# Nanobody substitutions against a PID domain-containing protein

A lone tryptophan, set in a helix, marked one side of the binding site on this target, a bilaterian PID domain-containing protein. The site also took in a strand, a second helix and several loops.

Target sequence: MIRTLRQSFRRKKKANVPESSRPHQWQQDEDSVKSAKCSFHVKYLGNIEVEESRGMLVCEQAVKQLKSGKKKKIRAMLYVSPDALRVVEDSTKALLLDQTIEKVSFCAPDRNYERAFSYICRDGTTRRWICHSFFAIKDSGERLSHAVGCAFAACLEKKQKREKETG

Starting nanobody: EVQLVESGGGLVQPGGSLRLSCAASGSISNIYKMAWYRQAPGKGRELVAGIYSDGDTKYADSVKGRFTISRDNAKNTLYLQMNSLRPEDTAVYYCAFFKLDGPRGYVHSYWGQGTLVTVSS

Here is the predicted structure of the unmutated complex.
Amino acid sequence: MIRTLRQSFRRKKKANVPESSRPHQWQQDEDSVKSAKCSFHVKYLGNIEVEESRGMLVCEQAVKQLKSGKKKKIRAMLYVSPDALRVVEDSTKALLLDQTIEKVSFCAPDRNYERAFSYICRDGTTRRWICHSFFAIKDSGERLSHAVGCAFAACLEKKQKREKETG
Amino acid sequence: EVQLVESGGGLVQPGGSLRLSCAASGSISNIYKMAWYRQAPGKGRELVAGIYSDGDTKYADSVKGRFTISRDNAKNTLYLQMNSLRPEDTAVYYCAFFKLDGPRGYVHSYWGQGTLVTVSS
């Protein structure tokens, strides 16, 4: 008993230390976003018109509605870069979404679904607010939201540098 | 930068109890979620319990009724009372604070380094 217990603890203790602790993993996301190498496996839930440009509750209501809908949820890859959010369907390699980062009005995770992530944008043609929602397959919605924040920060930094060079 | 420091982990027998604490080194405005996550060997990191700014709480099904999350907002301290511990609760436990920052709602997060909990007879 004692020998078995010690052996179990030693193996589990050594194997329990995560190589990708949250701080290191999220630091890697920032670098990956800047180099346009950041991506996440997701299910795209679809989109829905919303009445407001911002708000965690607005996004949560959209997720709830899209999750309960009968439409096919699409397995895809979400690519996050300083230029755009791009969503590519796994099976067809079709580009489902190409969203300029500067035009994202709001993004948020979800209190009810740990893996949910949404963003709101303006449809320039119809002038409606559109919420796009996703379930991450292996990640939290907080991680996806953090990556989008890094993309916006990098996008803003590039714009400011260009303004200094032209001024 | 604000640092989160976990304490209270250790070795405990099945059926035992532990209380984890997570203290922030400074003040953080606009926190919408404080949470405990855990990561067992060969597994992904999973939510254990969360408490939101409105006081609402969420628990993983595997810990409901045994674990209680609580906070002391005056001290920016988060707690996890773990009762009736089982071998499958063995993991590194991480605390995390989540802030929506800026008008676009992007997430900033603060994480501790983790504290090991081992449940074994």

Structures and effects on binding all came from computation, and none was measured. Residues are numbered sequentially along each chain, without an antibody numbering scheme. Each mutant was built on and compared with the template, meaning the best design up to that point.

## 1. S109->T

Here is what S109->T in CDR3 did to the binder: it lowered predicted affinity. The serine had packed against target W26. Threonine keeps the hydroxyl but adds a branching methyl, which may have crowded the indole ring. The mutant could not be placed reliably on the target, so that remained an inference.

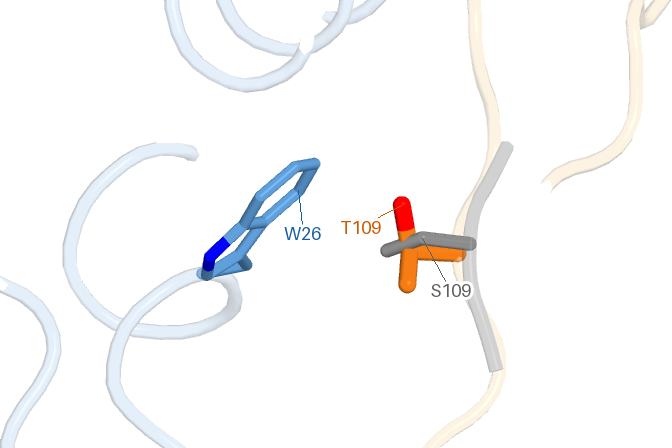
S109->T beside target W26, with the old side chain in gray, the new one in orange and target residues in blue. Only one of the repeated predictions is pictured each time, with dashes for its possible hydrogen bonds; the discussion ignores those that don't recur across predictions.

## 2. V107->W

The call for V107->W, also in CDR3, was that predicted binding went down. The valine had nestled against target P109, E142 and S145, and its backbone had hydrogen-bonded to S145. No dependable pose emerged with tryptophan, whose double ring was probably too large for that space.

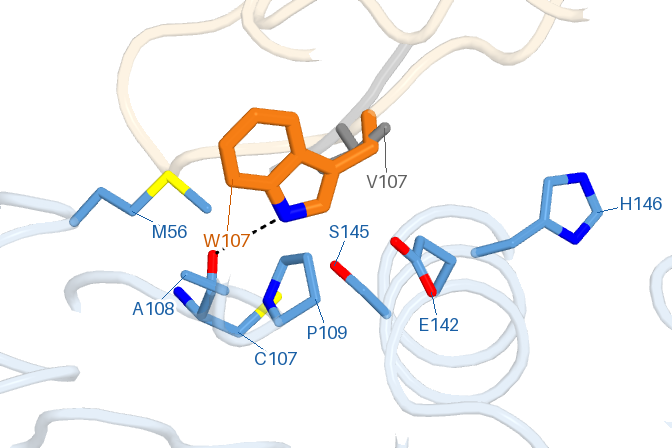
V107->W with target P109, E142, S145 and H146.

## 3. K99->E, R104->F and Y106->F

This CDR3 trio was a heavy loser for predicted binding. Binder K99 had made no lasting contact, and Y106 had rested on target G149 and F152. Binder R104 had hydrogen-bonded to the backbone of target I101, E102 and V104, packed against target S105 and F152, and paired backbone to backbone with target C107.

Phenylalanine lacks arginine's side-chain donors, a plausible cost. With three changes and an unresolved pose, however, no single substitution could be blamed.

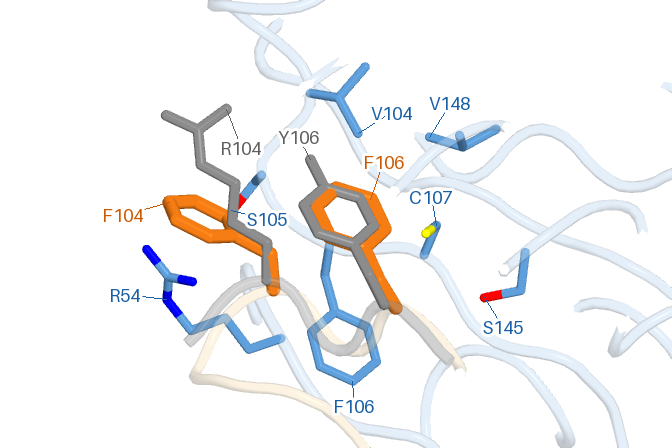
R104->F and Y106->F, laid onto the template's pose, near target V104, S105, F106 and C107.

## 4. R104->Y, Y106->N and S109->G

Together, these CDR3 substitutions reduced predicted affinity, and the binding mode became uncertain. Tyrosine offered one hydroxyl in place of the guanidinium of R104. Asparagine offered less surface to target G149 and F152, and glycine removed the side chain that had met target W26. Any of the three could have contributed.

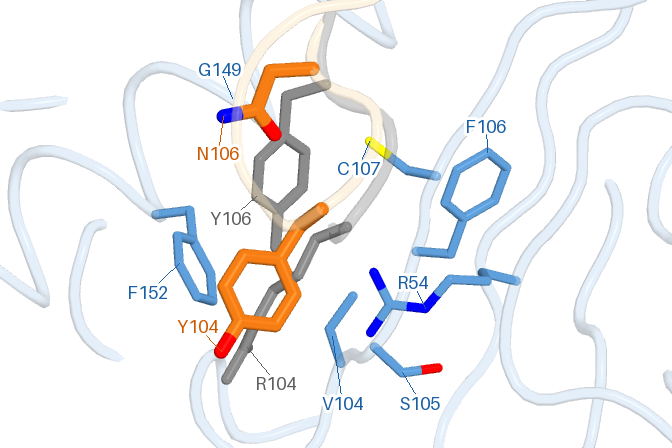
R104->Y and Y106->N with target V104, S105, C107, G149 and F152.

## 5. K33->Y

For K33->Y in CDR1, predicted binding was down. The lysine had formed salt bridges with two target glutamates, E114 in a loop and E142 in a helix. A neutral tyrosine cannot balance either charge, which was the likeliest explanation, although the mutant gave no trustworthy pose to check it against.

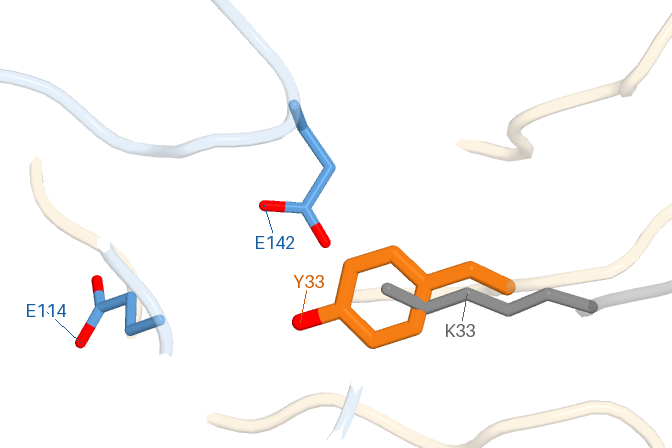
K33->Y with target E114 and E142.

## 6. V107->P

V107->P in CDR3 came out a loser for modelled binding, with no well-defined pose. Proline is close to valine in size, but it restricts the backbone and has no amide hydrogen. It may have disturbed the backbone hydrogen bond to target S145 or the fit against P109 and E142. Taken with the tryptophan mutant, it suggested that hydrophobicity alone was not enough here.

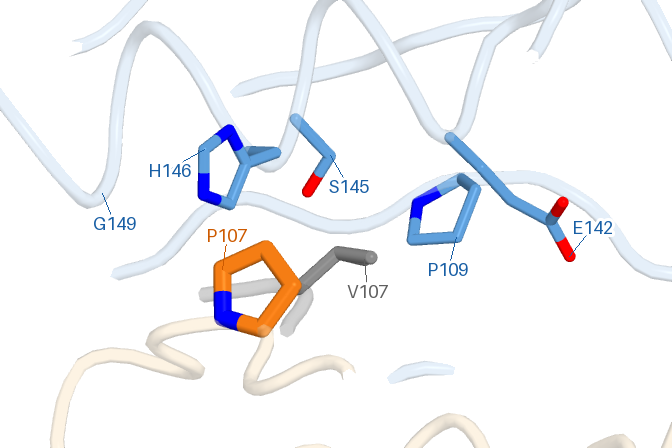
V107->P with target P109, E142, S145 and H146.

## 7. D101->L, R104->F and V107->A

This set of CDR3 changes cut predicted affinity sharply. Binder D101 had no steady partner on the target. The other two substitutions removed the arginine's side-chain donors and trimmed the valine that had packed against target P109, E142 and S145. Weakening both contact points could explain the drop, but the mutant's placement was uncertain and the effects were not separated.

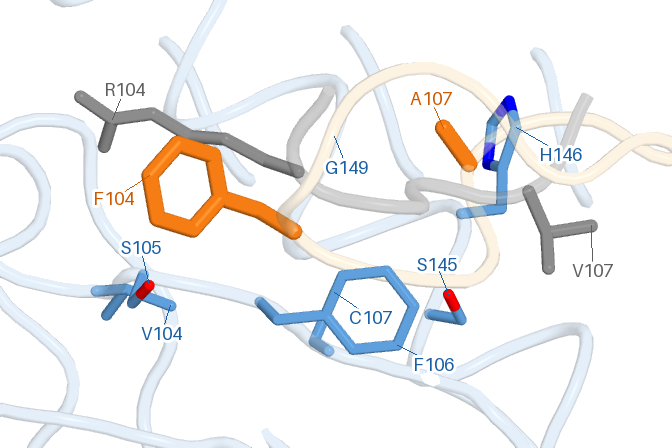
R104->F and V107->A, overlaid on the template's pose, with target V104, S105, C107 and S145.

## 8. K33->Y, Y52->W and Y106->N

The call for this mutant, with one substitution in each CDR, was that predicted binding fell steeply. In CDR2, binder Y52 had packed against target R111 and hydrogen-bonded to its backbone, and tryptophan put a larger ring there. The mutant also gave up the lysine that had bridged target E114 and E142 and the ring that had lain on G149 and F152.

No reliable pose was found. K33->Y had been less damaging alone, so one or both of the other changes probably added to the loss.

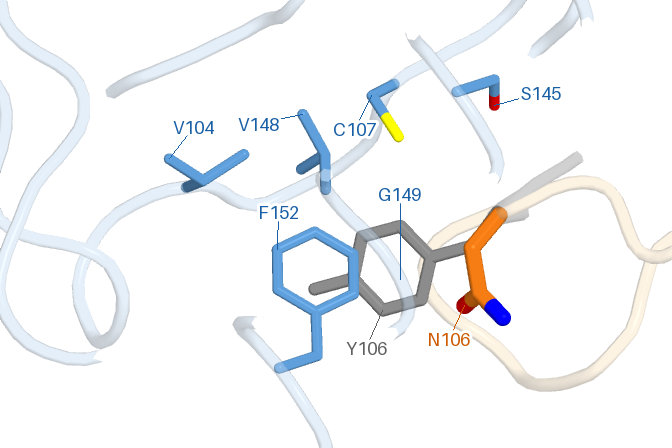
Y106->N with target C107, S145, G149 and F152.

## 9. Y52->N, G105->S and Y106->M

This combination of one CDR2 and two CDR3 changes was a big winner for predicted binding. Binder N52 still packed against target R111, though without the tyrosine's hydrogen bond to its backbone. Binder G105 had only grazed the target, whereas serine packed against target F106 and hydrogen-bonded to the backbone of C107. Binder M106 kept the contact with target G149 and exchanged F152 for C150.

The pose shifted, and contacts appeared elsewhere. Binder Y32 packed against target R111, S53 hydrogen-bonded to it, and K58 packed against target N112. A smaller residue at 52 and a flexible one at 106 may have let the nanobody settle more closely, though this mutant could not apportion the credit. It became the template.

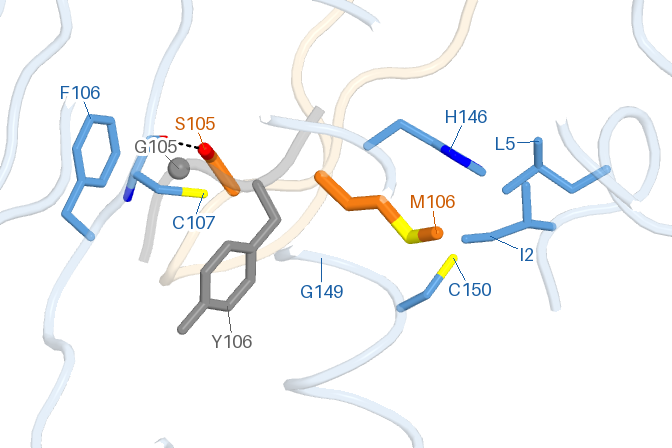
Y106->M and G105->S with target F106, C107, G149 and C150.

## 10. L100->W

L100->W in CDR3 lowered the binder's predicted affinity. The leucine had packed against target M56, and tryptophan reached both M56 and F106. However, the pose moved and binder V107 lost its contact with target H146. The larger ring seemed to gain local contact at the expense of the fit nearby, and leucine was retained.

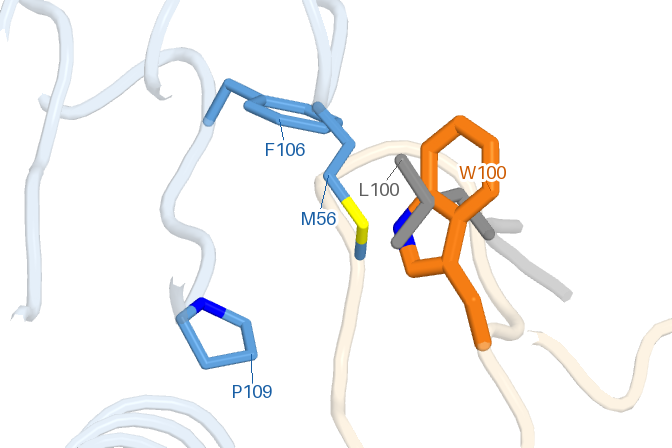
L100->W with target M56, F106 and P109.

## 11. Y32->V

With Y32->V in CDR1, predicted binding was far down and the pose could no longer be defined. The tyrosine had packed against target M56, P109, R111 and E142 while hydrogen-bonding to E142. Valine probably lacked the reach to span those residues, and it had no hydroxyl for the glutamate.

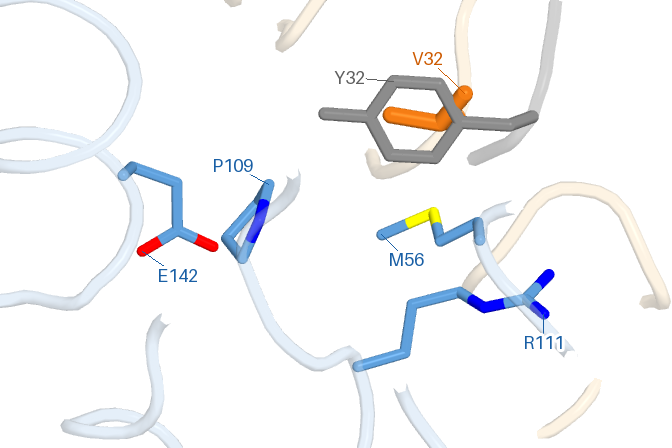
Y32->V with target M56, P109, R111 and E142.

## 12. S105->G

S105->G, which restored the starting CDR3 residue, was a winner for predicted binding. The serine's packing against target F106 and its hydrogen bond to the C107 backbone gave way to glancing contacts with F106, C107, G149 and F152. The contacts did not explain the gain, although glycine may have allowed a more relaxed loop conformation.

This mutant became the template. It also indicated that the earlier improvement had come from Y52->N, Y106->M or both.

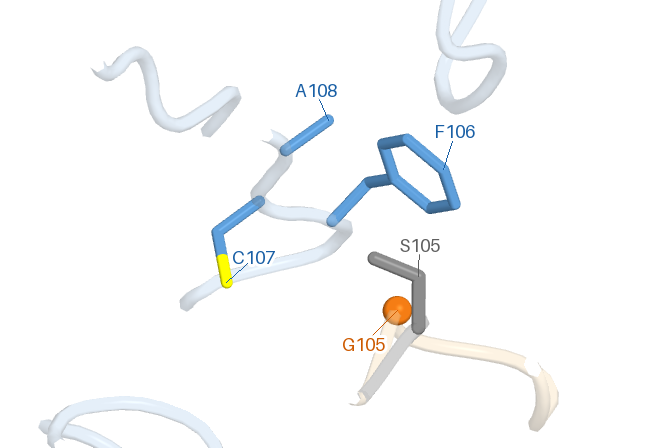
S105->G with target F106, C107 and A108.

## 13. Y32->T, F98->M and S109->L

These substitutions, one in CDR1 and two in CDR3, greatly reduced predicted affinity and left no convincing pose. Threonine was probably too short to replace Y32 against target M56, P109, R111 and E142. Methionine replaced the ring that had packed against target E142, and leucine added bulk beside W26. Single changes at 32 and 109 had already been unfavorable, but the share of each substitution here was unknown.

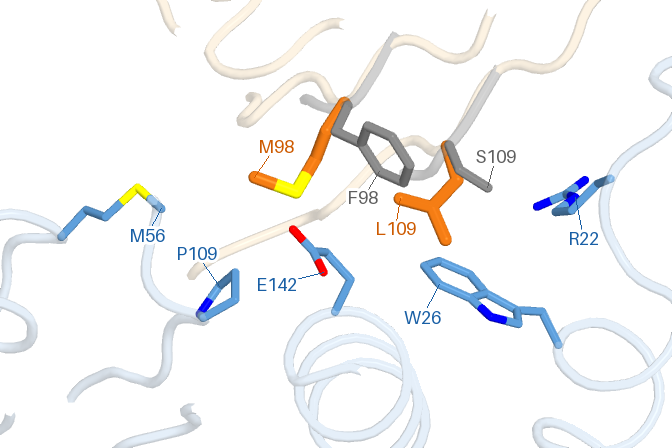
S109->L and F98->M, placed on the template's pose, with target R22, W26 and E142.

## 14. P103->A, R104->K and V107->T

The call for these conservative CDR3 changes was that predicted binding declined. Alanine, like the proline before it, only brushed target R54, S105 and F106. Binder K104 kept the arginine's packing and its backbone pairing with target C107, and hydrogen-bonded to the backbone of target E102 and V104 instead of I101 and V104. Binder T107 hydrogen-bonded to target S145 and still packed against it and E142, but lost the valine's contacts with W26, P109 and H146.

Elsewhere, binder R45, N52 and K58 lost interactions with target S21, R111 and N112, respectively. Poorer nonpolar packing at 107 was a plausible cause, though it was not isolated.

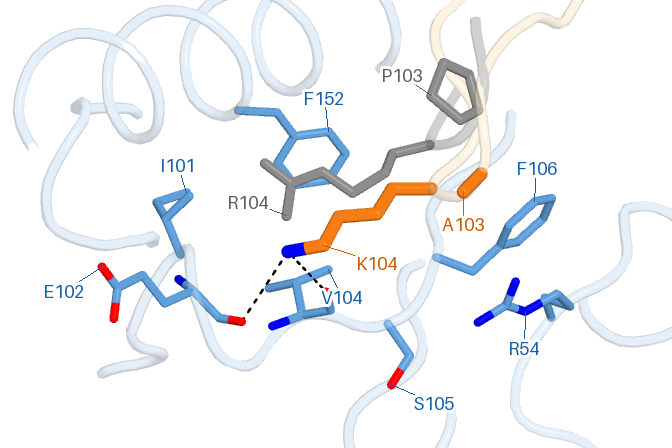
R104->K and P103->A with target R54, I101, E102, V104 and S105.

## 15. Y32->K

Y32->K in CDR1 was a clear loser, with predicted binding far below the template's and no settled pose. Lysine could in principle have paired with target E142, the tyrosine's hydrogen-bond partner. It lacked a flat ring for M56, P109 and R111, however, and brought positive charge near target R111 and binder K33. As with valine, losing the aromatic side chain appeared costly.

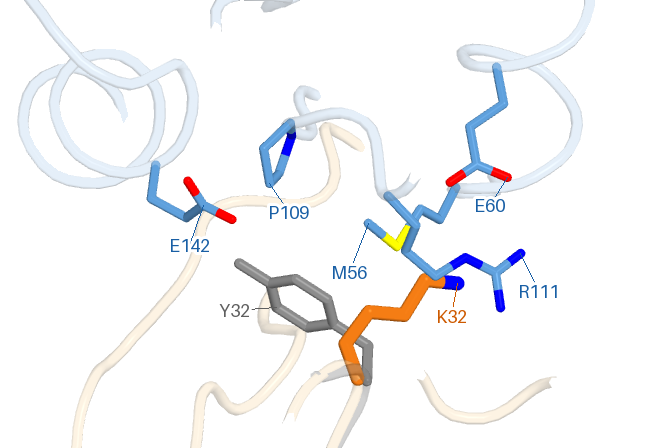
Y32->K, superimposed on the template's pose, with target M56, P109, R111 and E142.

## The best design and what the target favored

The best design was the template from mutant 12, which differed from the start only by Y52->N and Y106->M. Its predicted binding was far better than the starting nanobody's, and its modelled interface was moderately confident.

Final sequence: EVQLVESGGGLVQPGGSLRLSCAASGSISNIYKMAWYRQAPGKGRELVAGINSDGDTKYADSVKGRFTISRDNAKNTLYLQMNSLRPEDTAVYYCAFFKLDGPRGMVHSYWGQGTLVTVSS

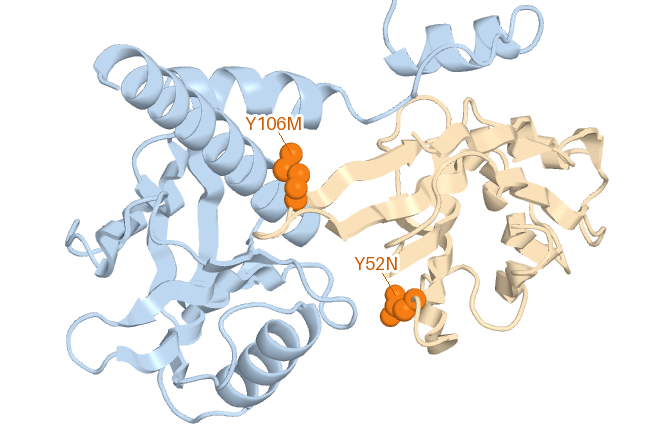
The final complex, with the target in pale blue, the binder in pale orange and side chains that differ from the start as orange spheres.

In CDR1, the predictions favored tyrosine at 32, spanning target M56, P109 and R111 and hydrogen-bonding to E142, and a positive charge at 33 for target E114 and E142. Asparagine at 52, against target R111, and methionine at 106, against target G149, were favored as a pair.

CDR3 did best with compact side chains at several points: leucine at 100 against target M56 and F106, glycine at 105, valine at 107 between target W26, P109 and the E142 helix, and serine at 109 against W26. Arginine at 104 gripped the target backbone at I101, V104 and C107. Every mutant that replaced it did worse, though it was never changed alone.

The predictions argued against removing the ring at 32 or the charge at 33, adding bulk at 100, 107 or 109, and placing proline at 107. An extra local contact, as with tryptophan at 100 or serine at 105, did not by itself improve predicted binding.